# A minibinder for the helical face and strand edge of a plasmid stabilization protein

The surface this binder covers is a pair of helices and a neighbouring strand on a plasmid stabilization protein from Alphaproteobacteria. The binder, 68 residues long, lays its third helix against the target's helices and runs its C-terminal tail along the strand.

Target sequence: MPSVRYTRRARNDVDEIIEYIAHDNPSAAETFFHRLVGKFYDLAQSPLMGREHTEFGAEVRLLPFGNYIIFYRPETSGVIIVRVLHGARHLPAAFNSEG

Starting binder: SIAAILKILWRLFVAAKGDDEKYERPKKLVERLIKENKENKETRKQLKRLLIKGIIFHYFHQKGIFVD

In silico complex, binder last:
């Protein structure tokens, strides 16, 4: 079975996002959480679905999910979820300029 | 007070440590309290936020495999 593994930062990202949504709409937050987890398992089944963006790290791929971007790395039997960040936030120029 | 009740329910979610039977008890209590507080929007909102925190906490206890 393909697996989903997490960084601690990714877990914190999920908590922050869900708490943000839940402040105004708890039911929407619950729905979003289940959809997000479902997408993590979709990625584990098809790890090359996202686009490679090595400026964020070796083998890092990005997949849009609504207003968010899932940052992940493929691994032998699934994926590692590295971050989940709001797409409207300015991805740090430092990541793009890591020369 | 509602704050004390929320705190107790959160402790029950934490104590479940991924065990579905132990998790179901605080989950069902929160769901019942939500139904019983139809006329208090703020209390229902607080209870729903607790429910979601409990769901996420339970998920990561069961399915969370961390690399760091």
């Amino acid at each position: 079975m393909p697996s989903v593994r997490y960084t601690r930062r990714a877990r914190n990202d999920v908590d922050e996002i869900i708490e943000y949504i839940a402040h105004d709409n708890p039911s929407a937050a619950e729905t979003f959480f289940h959809r997000l987890v479902g997408k993590f398992y979709d990625l584990a089944q098809s790890p090359l679905m996202g686009r490679e963006h090595t400026e964020f790290g070796a083998e890092v791929r990005l997949l849009p999910f609504g207003n968010y971007i899932i940052f992940y790395r493929p691994e032998t039997s699934g994926v590692i979820i590295v971050r989940v960040l709001h797409g409207a936030r300015h991805l740090p120029a430092a990541f793009n300029s890591e020369g | 007070s509602i704050a004390a009740i929320l705190k107790i329910l959160w402790r029950l979610f934490v104590a479940a440590k991924g065990d579905d039977e132990k998790y179901e008890r605080p989950k069902k209590l929160v769901e019942r309290l939500i139904k019983e507080n139809k006329e208090n929007k703020e209390t229902r909102k607080q209870l729903k936020r607790l429910l979601i925190k409990g769901i996420i906490f339970h998920y990561f206890h069961q399915k969370g495999i961390f690399v760091d």

Every structure and outcome here is computed, and nothing has been measured. Each round mutates the parent, meaning the best binder so far.

## The third helix and the tail

Round 1 makes R49K in the third helix, where the binder's Arg49 rests against target Ala22 and His23. The variant is predicted to fall far short of the parent, and it cannot be placed reliably on the target. Lysine keeps the positive charge, so arginine's longer reach or flat guanidinium group may be what matters.

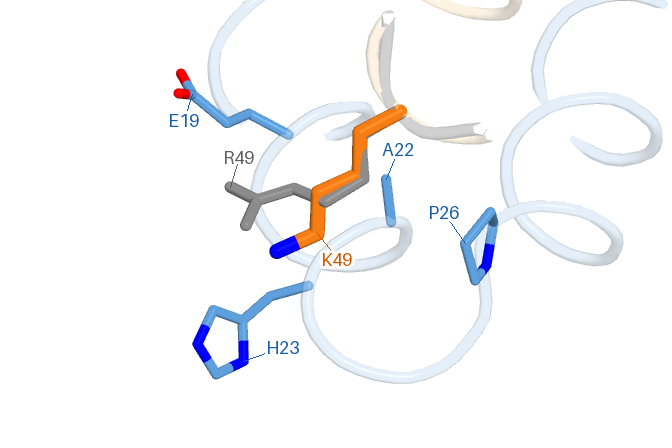
R49K laid onto the parent's pose near target Ala22, His23 and Pro26, with the old side chain gray, the new one orange and target residues blue. These views use one predicted model apiece and draw its polar contacts as dashes; the text counts only contacts that most of the models share.

Round 2 makes I65A in the tail, where Ile65 lies against target Arg5 and shares a backbone hydrogen bond with target Tyr6. The model says this weakens the interface. Alanine keeps the backbone bond but loses Arg5, and the tail's end loses packing against target Thr7 and Arg8. The isoleucine probably helps seat the whole tail.

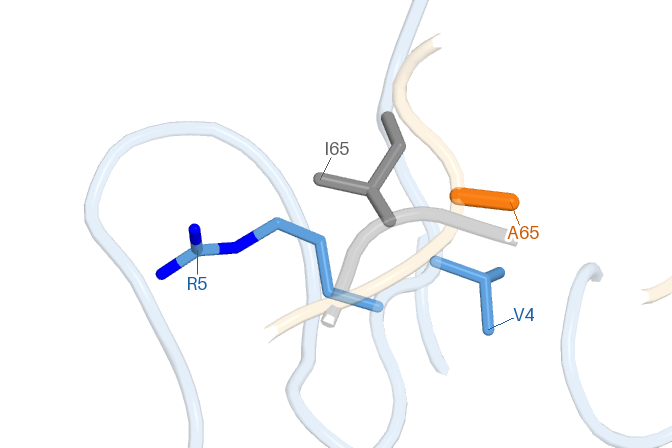
I65A beside target Val4 and Arg5.

Round 3 makes Y59F. The binder's Tyr59 contacts target Phe33 and Val37 and hydrogen-bonds to target Tyr6. The mutation helps predicted binding, and this variant becomes the parent. Phe59 keeps both hydrophobic contacts without the hydrogen bond. Burying a hydroxyl means stripping water from it, a cost that this bond may not have repaid.

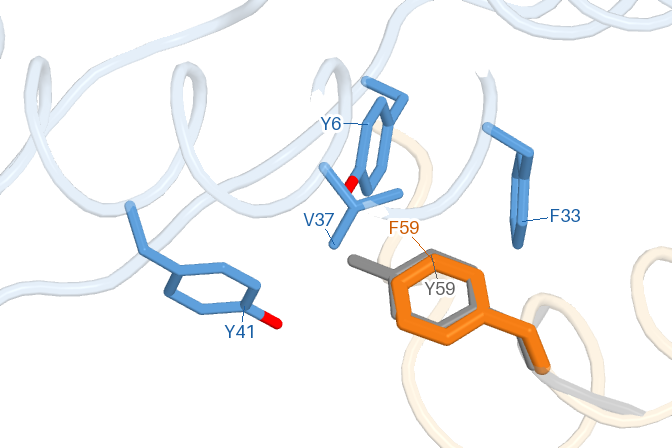
Y59F among target Tyr6, Phe33, Val37 and Tyr41.

Round 4 pairs F66I with V67I. The binder's Phe66 touches target Tyr6, Arg8 and Arg11, while Val67 touches target Arg5, Thr7 and Ile80 and pairs with the Tyr6 backbone. For this pair, predicted binding is much lower. Ile66 loses Tyr6, and Ile67 loses Thr7 while adding a backbone bond to Arg8. The missing aromatic ring or the extra bulk at 67 could be responsible, but neither is tested alone.

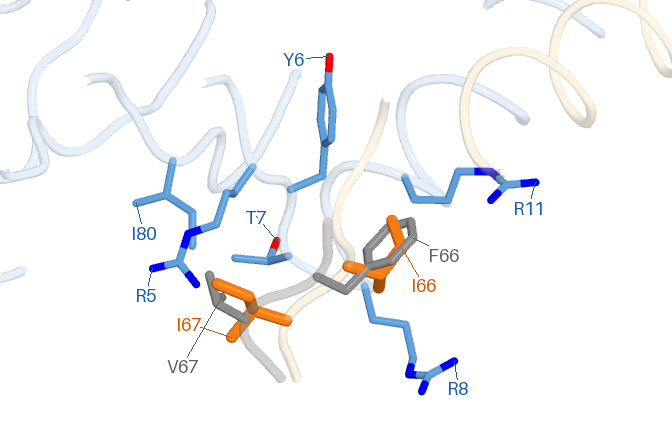
F66I and V67I along target Arg5, Tyr6, Thr7, Arg8, Arg11 and Ile80.

Round 5 makes I65W, replacing the isoleucine that sits on target Arg5. The variant is predicted to underperform the parent by a wide margin. Trp65 only grazes target Arg5 and Tyr6, and its backbone bond to Tyr6 is gone, although binder Val67 gains one to target Arg8. Together with I65A, this suggests that a medium-sized side chain best fits the strand pairing.

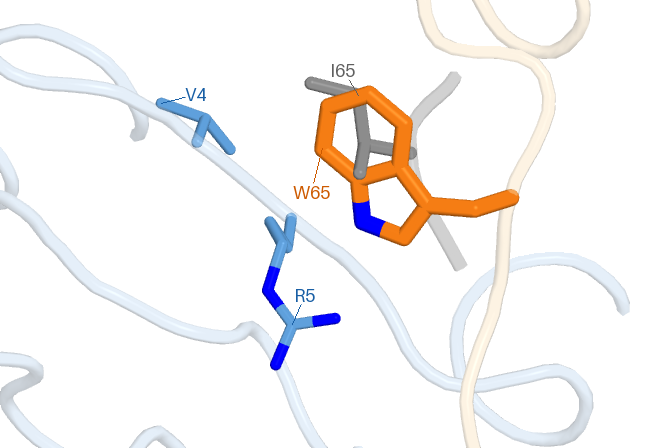
I65W beside target Val4 and Arg5.

## The centre of the helical face and its rim

Round 6 combines I56V and F60W. The binder's Ile56 contacts target Ile18 and Phe33, and Phe60 contacts target Tyr6, Arg11 and Val14. The model says the pair strengthens the interface, so both mutations join Y59F in the parent. Val56 keeps only Phe33, while Trp60 keeps the old ring's partners and adds a hydrogen bond to target Asp15. Binder Phe59 now also leans on Tyr6. An indole offers both a broad hydrophobic face and an NH donor, which plausibly suits this spot, but the gain cannot be assigned to either mutation alone.

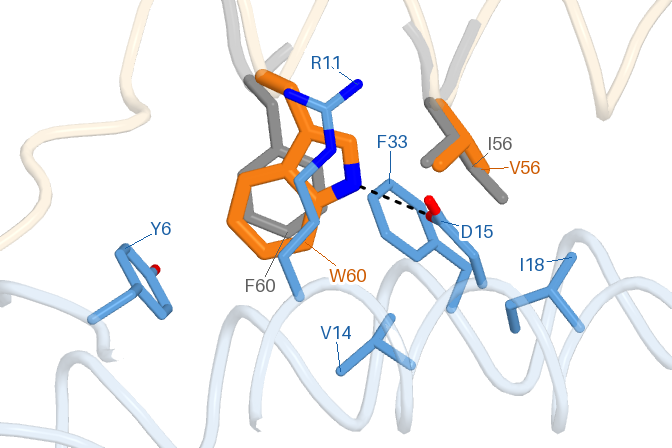
I56V and F60W with target Tyr6, Arg11, Val14, Asp15, Ile18 and Phe33.

Round 7 makes K45N at the rim, where the binder's Lys45 hydrogen-bonds to the backbone of target His23 and lies along target Asp24 and Pro26. This hurts predicted binding. Asn45 just brushes Pro26, binder Arg49 loses His23, and the tail sheds some packing. Asparagine seems too short to replace lysine's contacts, and nothing new compensates.

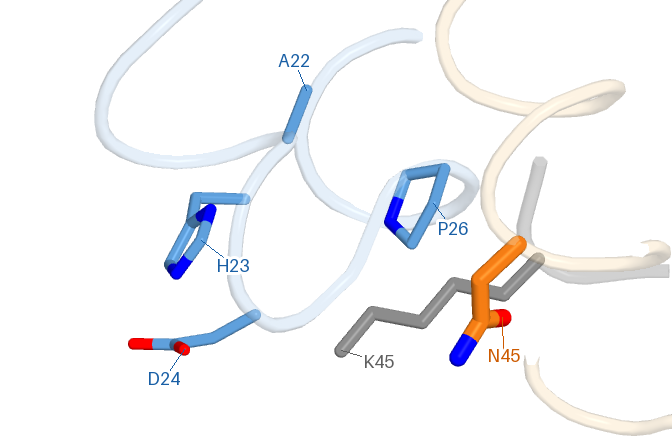
K45N near target Ala22, His23, Asp24 and Pro26.

Round 8 makes K45R and W60V, changing that same lysine and the tryptophan that spans target Tyr6, Arg11, Val14 and Asp15. Computed binding is far lower, and no dependable binding arrangement emerges. Valine would likely leave much of the indole's space empty, though the arginine may also contribute.

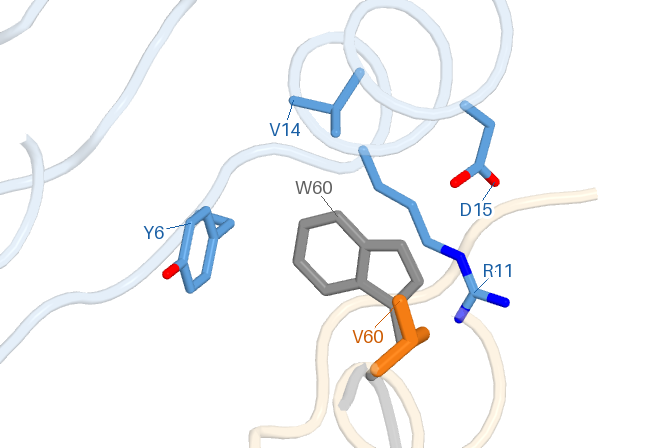
W60V laid onto the parent's pose, with target Tyr6, Arg11, Val14 and Asp15.

Round 9 makes F59L, where the binder's Phe59 meets target Tyr6, Phe33 and Val37. Against the parent, the variant is predicted to do far worse. The binder sits differently on the target, with Leu59 against target Glu30, Phe33 and His34. Both tyrosine and phenylalanine support the original placement, so an aromatic ring here may help position the helix.

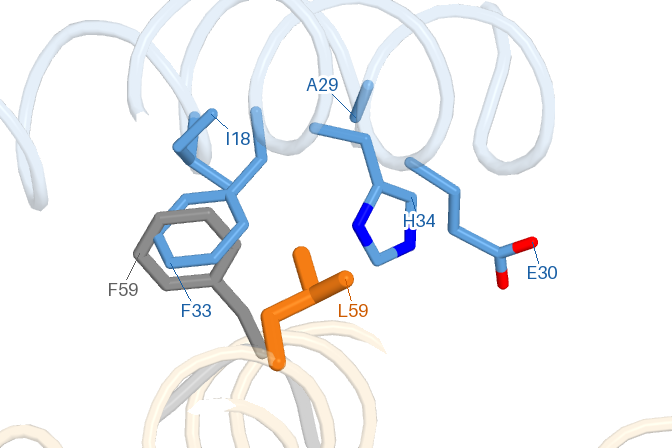
F59L with the parent laid onto the new pose, near target Glu30, Phe33 and His34.

Round 10 combines W60E with D68W. The binder's Trp60 covers target Val14 and bonds to Asp15, while its terminal Asp68 touches target Thr7 and Arg8 and bonds to the Arg8 backbone. The model says the pair greatly weakens the interface, and it finds no convincing placement. Glutamate would bring a negative charge close to Asp15, and Trp68 removes one beside Arg8, so either could be costly.

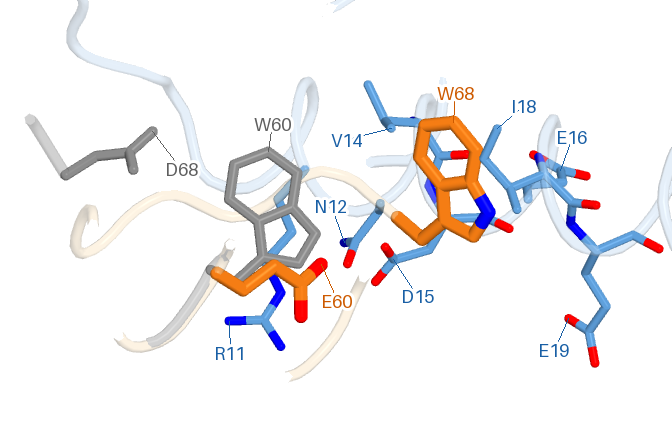
W60E and D68W laid onto the parent's pose, with target Arg11, Val14, Asp15 and Ile18.

## Around target Ile18 and Phe33, and beyond the interface

Round 11 makes I52V, shortening a binder side chain that contacts target Ile18, Ala29 and Glu30. This neither clearly helps nor hurts predicted binding, and the parent stays. Val52 keeps Glu30 and trades the other contacts for target Pro26. The site appears to accept either branched hydrophobic residue.

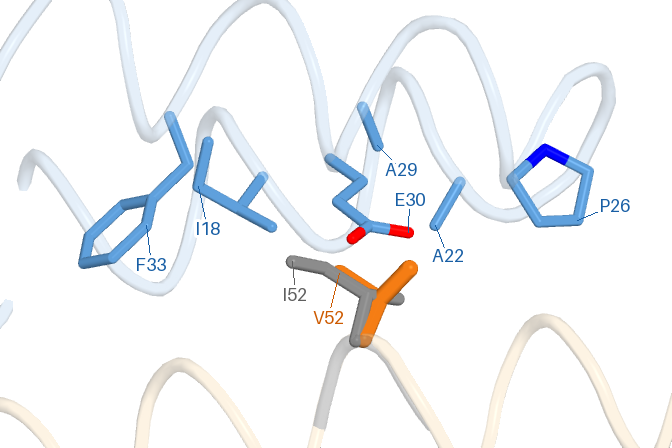
I52V among target Ile18, Pro26, Ala29 and Glu30.

Round 12 makes I5T in the binder's first helix, where Ile5 has no consistent contact with the target. Predicted binding holds about steady, and the mutation is not carried forward. Thr5 makes no lasting contact either, which probably explains the lack of effect.

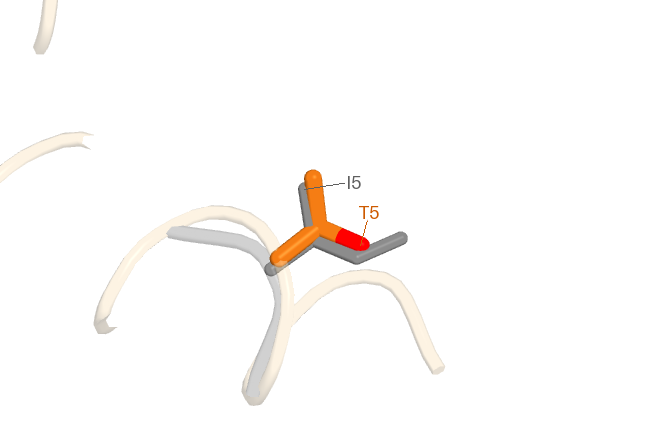
I5T, with no target residue near enough to be drawn.

Round 13 makes V56F, where the binder's Val56 touches target Phe33. The variant is expected to bind far less well than the parent. Phe56 reaches target Ile18 as well as Phe33, but binder Ile52 gives up target Ile18 and Ala29 for Pro26, and binder Arg49 loses Pro26. Since isoleucine and valine both fit at 56, the ring probably crowds the site and disturbs its neighbours.

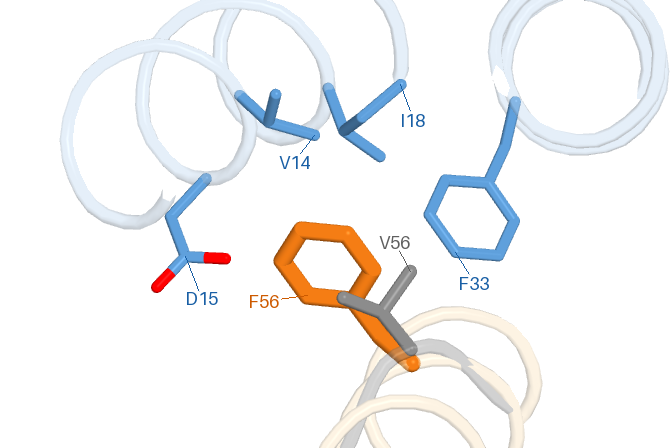
V56F with target Val14, Asp15, Ile18 and Phe33.

## Along the third helix from centre to rim

Round 14 pairs I55Y with W60R. The binder's Ile55 rests on target Glu30 and Phe33, and Trp60 on target Tyr6, Arg11 and Val14. In the model the interface is severely weakened, leaving the binder's position uncertain. Arginine might be repelled by Arg11, or tyrosine might be too bulky, and this round cannot separate the two.

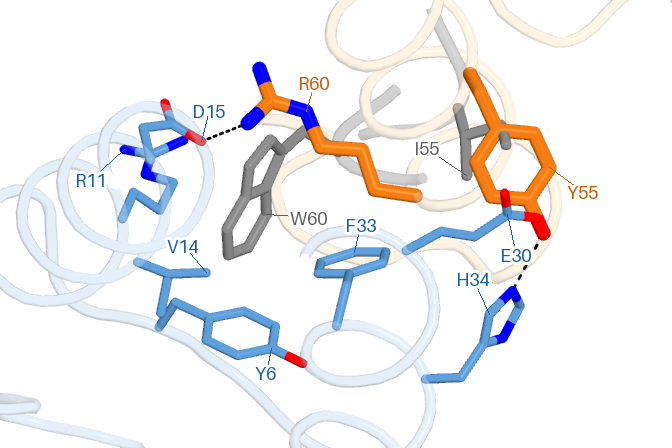
I55Y and W60R with target Tyr6, Arg11, Val14, Asp15, Glu30 and Phe33.

Round 15 makes W60N and D68W, replacing the binder residues that hydrogen-bond to target Asp15 and the Arg8 backbone. The pair badly hurts predicted binding, and no trustworthy complex results. Asparagine can donate a hydrogen bond but lacks the indole's hydrophobic surface. That may explain the loss, although D68W, shared with round 10, could be a cause in both.

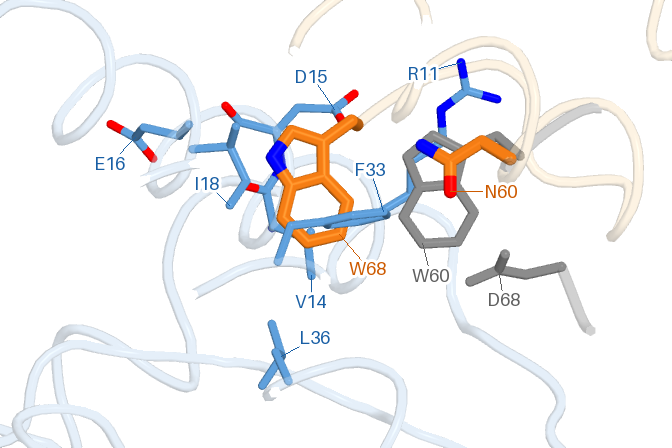
W60N and D68W laid onto the parent's pose, with target Arg11, Val14, Asp15 and Ile18.

Round 16 makes K45I, replacing the lysine that meets target His23, Asp24 and Pro26. For K45I, predicted binding is about level, and the parent is retained. Ile45 hardly reaches Pro26, but binder Arg49 gains hydrogen bonds to the backbones of target Ala22 and His23. These may supply the compensation that K45N lacks, though the contacts do not show why they form with isoleucine.

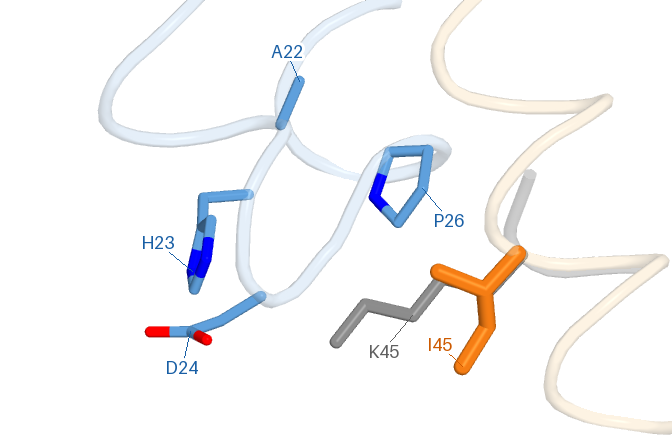
K45I near target Ala22, His23, Asp24 and Pro26.

## The whole interface

The best design is the one from round 6, carrying I56V, Y59F and F60W. It is predicted to bind far better than the starting binder, and its interface is modelled with confidence.

Final binder: SIAAILKILWRLFVAAKGDDEKYERPKKLVERLIKENKENKETRKQLKRLLIKGIVFHFWHQKGIFVD

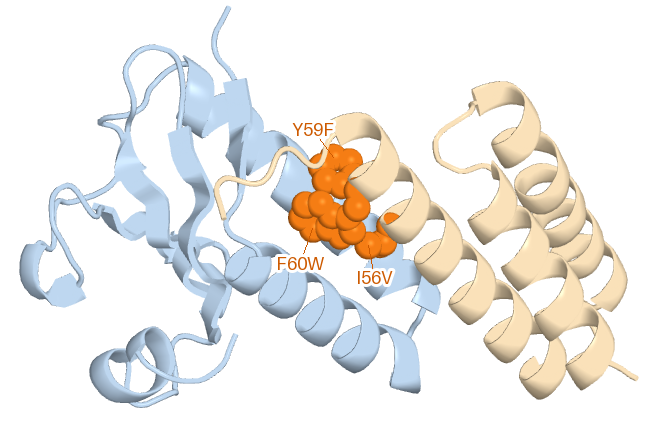
The final complex, with the target pale blue, the binder pale orange and the side chains changed by I56V, Y59F and F60W as orange spheres.

The predictions favor an aromatic pair at the centre of the interface: binder Phe59 against target Tyr6, Phe33 and Val37, and binder Trp60 across target Tyr6, Arg11 and Val14, bonded to Asp15. Leucine at 59 is disfavored, as is every variant with a small, polar or charged residue at 60, though each of those carries a second mutation. Binder positions 52, 55 and 56 suit compact, branched hydrophobic residues, and a phenylalanine at 56 is best avoided.

At the rim, the predictions favor arginine over lysine at binder position 49, and lysine or isoleucine over asparagine at 45. In the tail, they favor preserving the backbone pairing with target Tyr6, with isoleucine at 65 rather than a tiny or very bulky residue. Binder Phe66, Val67 and Asp68 are safest left in place, although their individual contributions remain untested.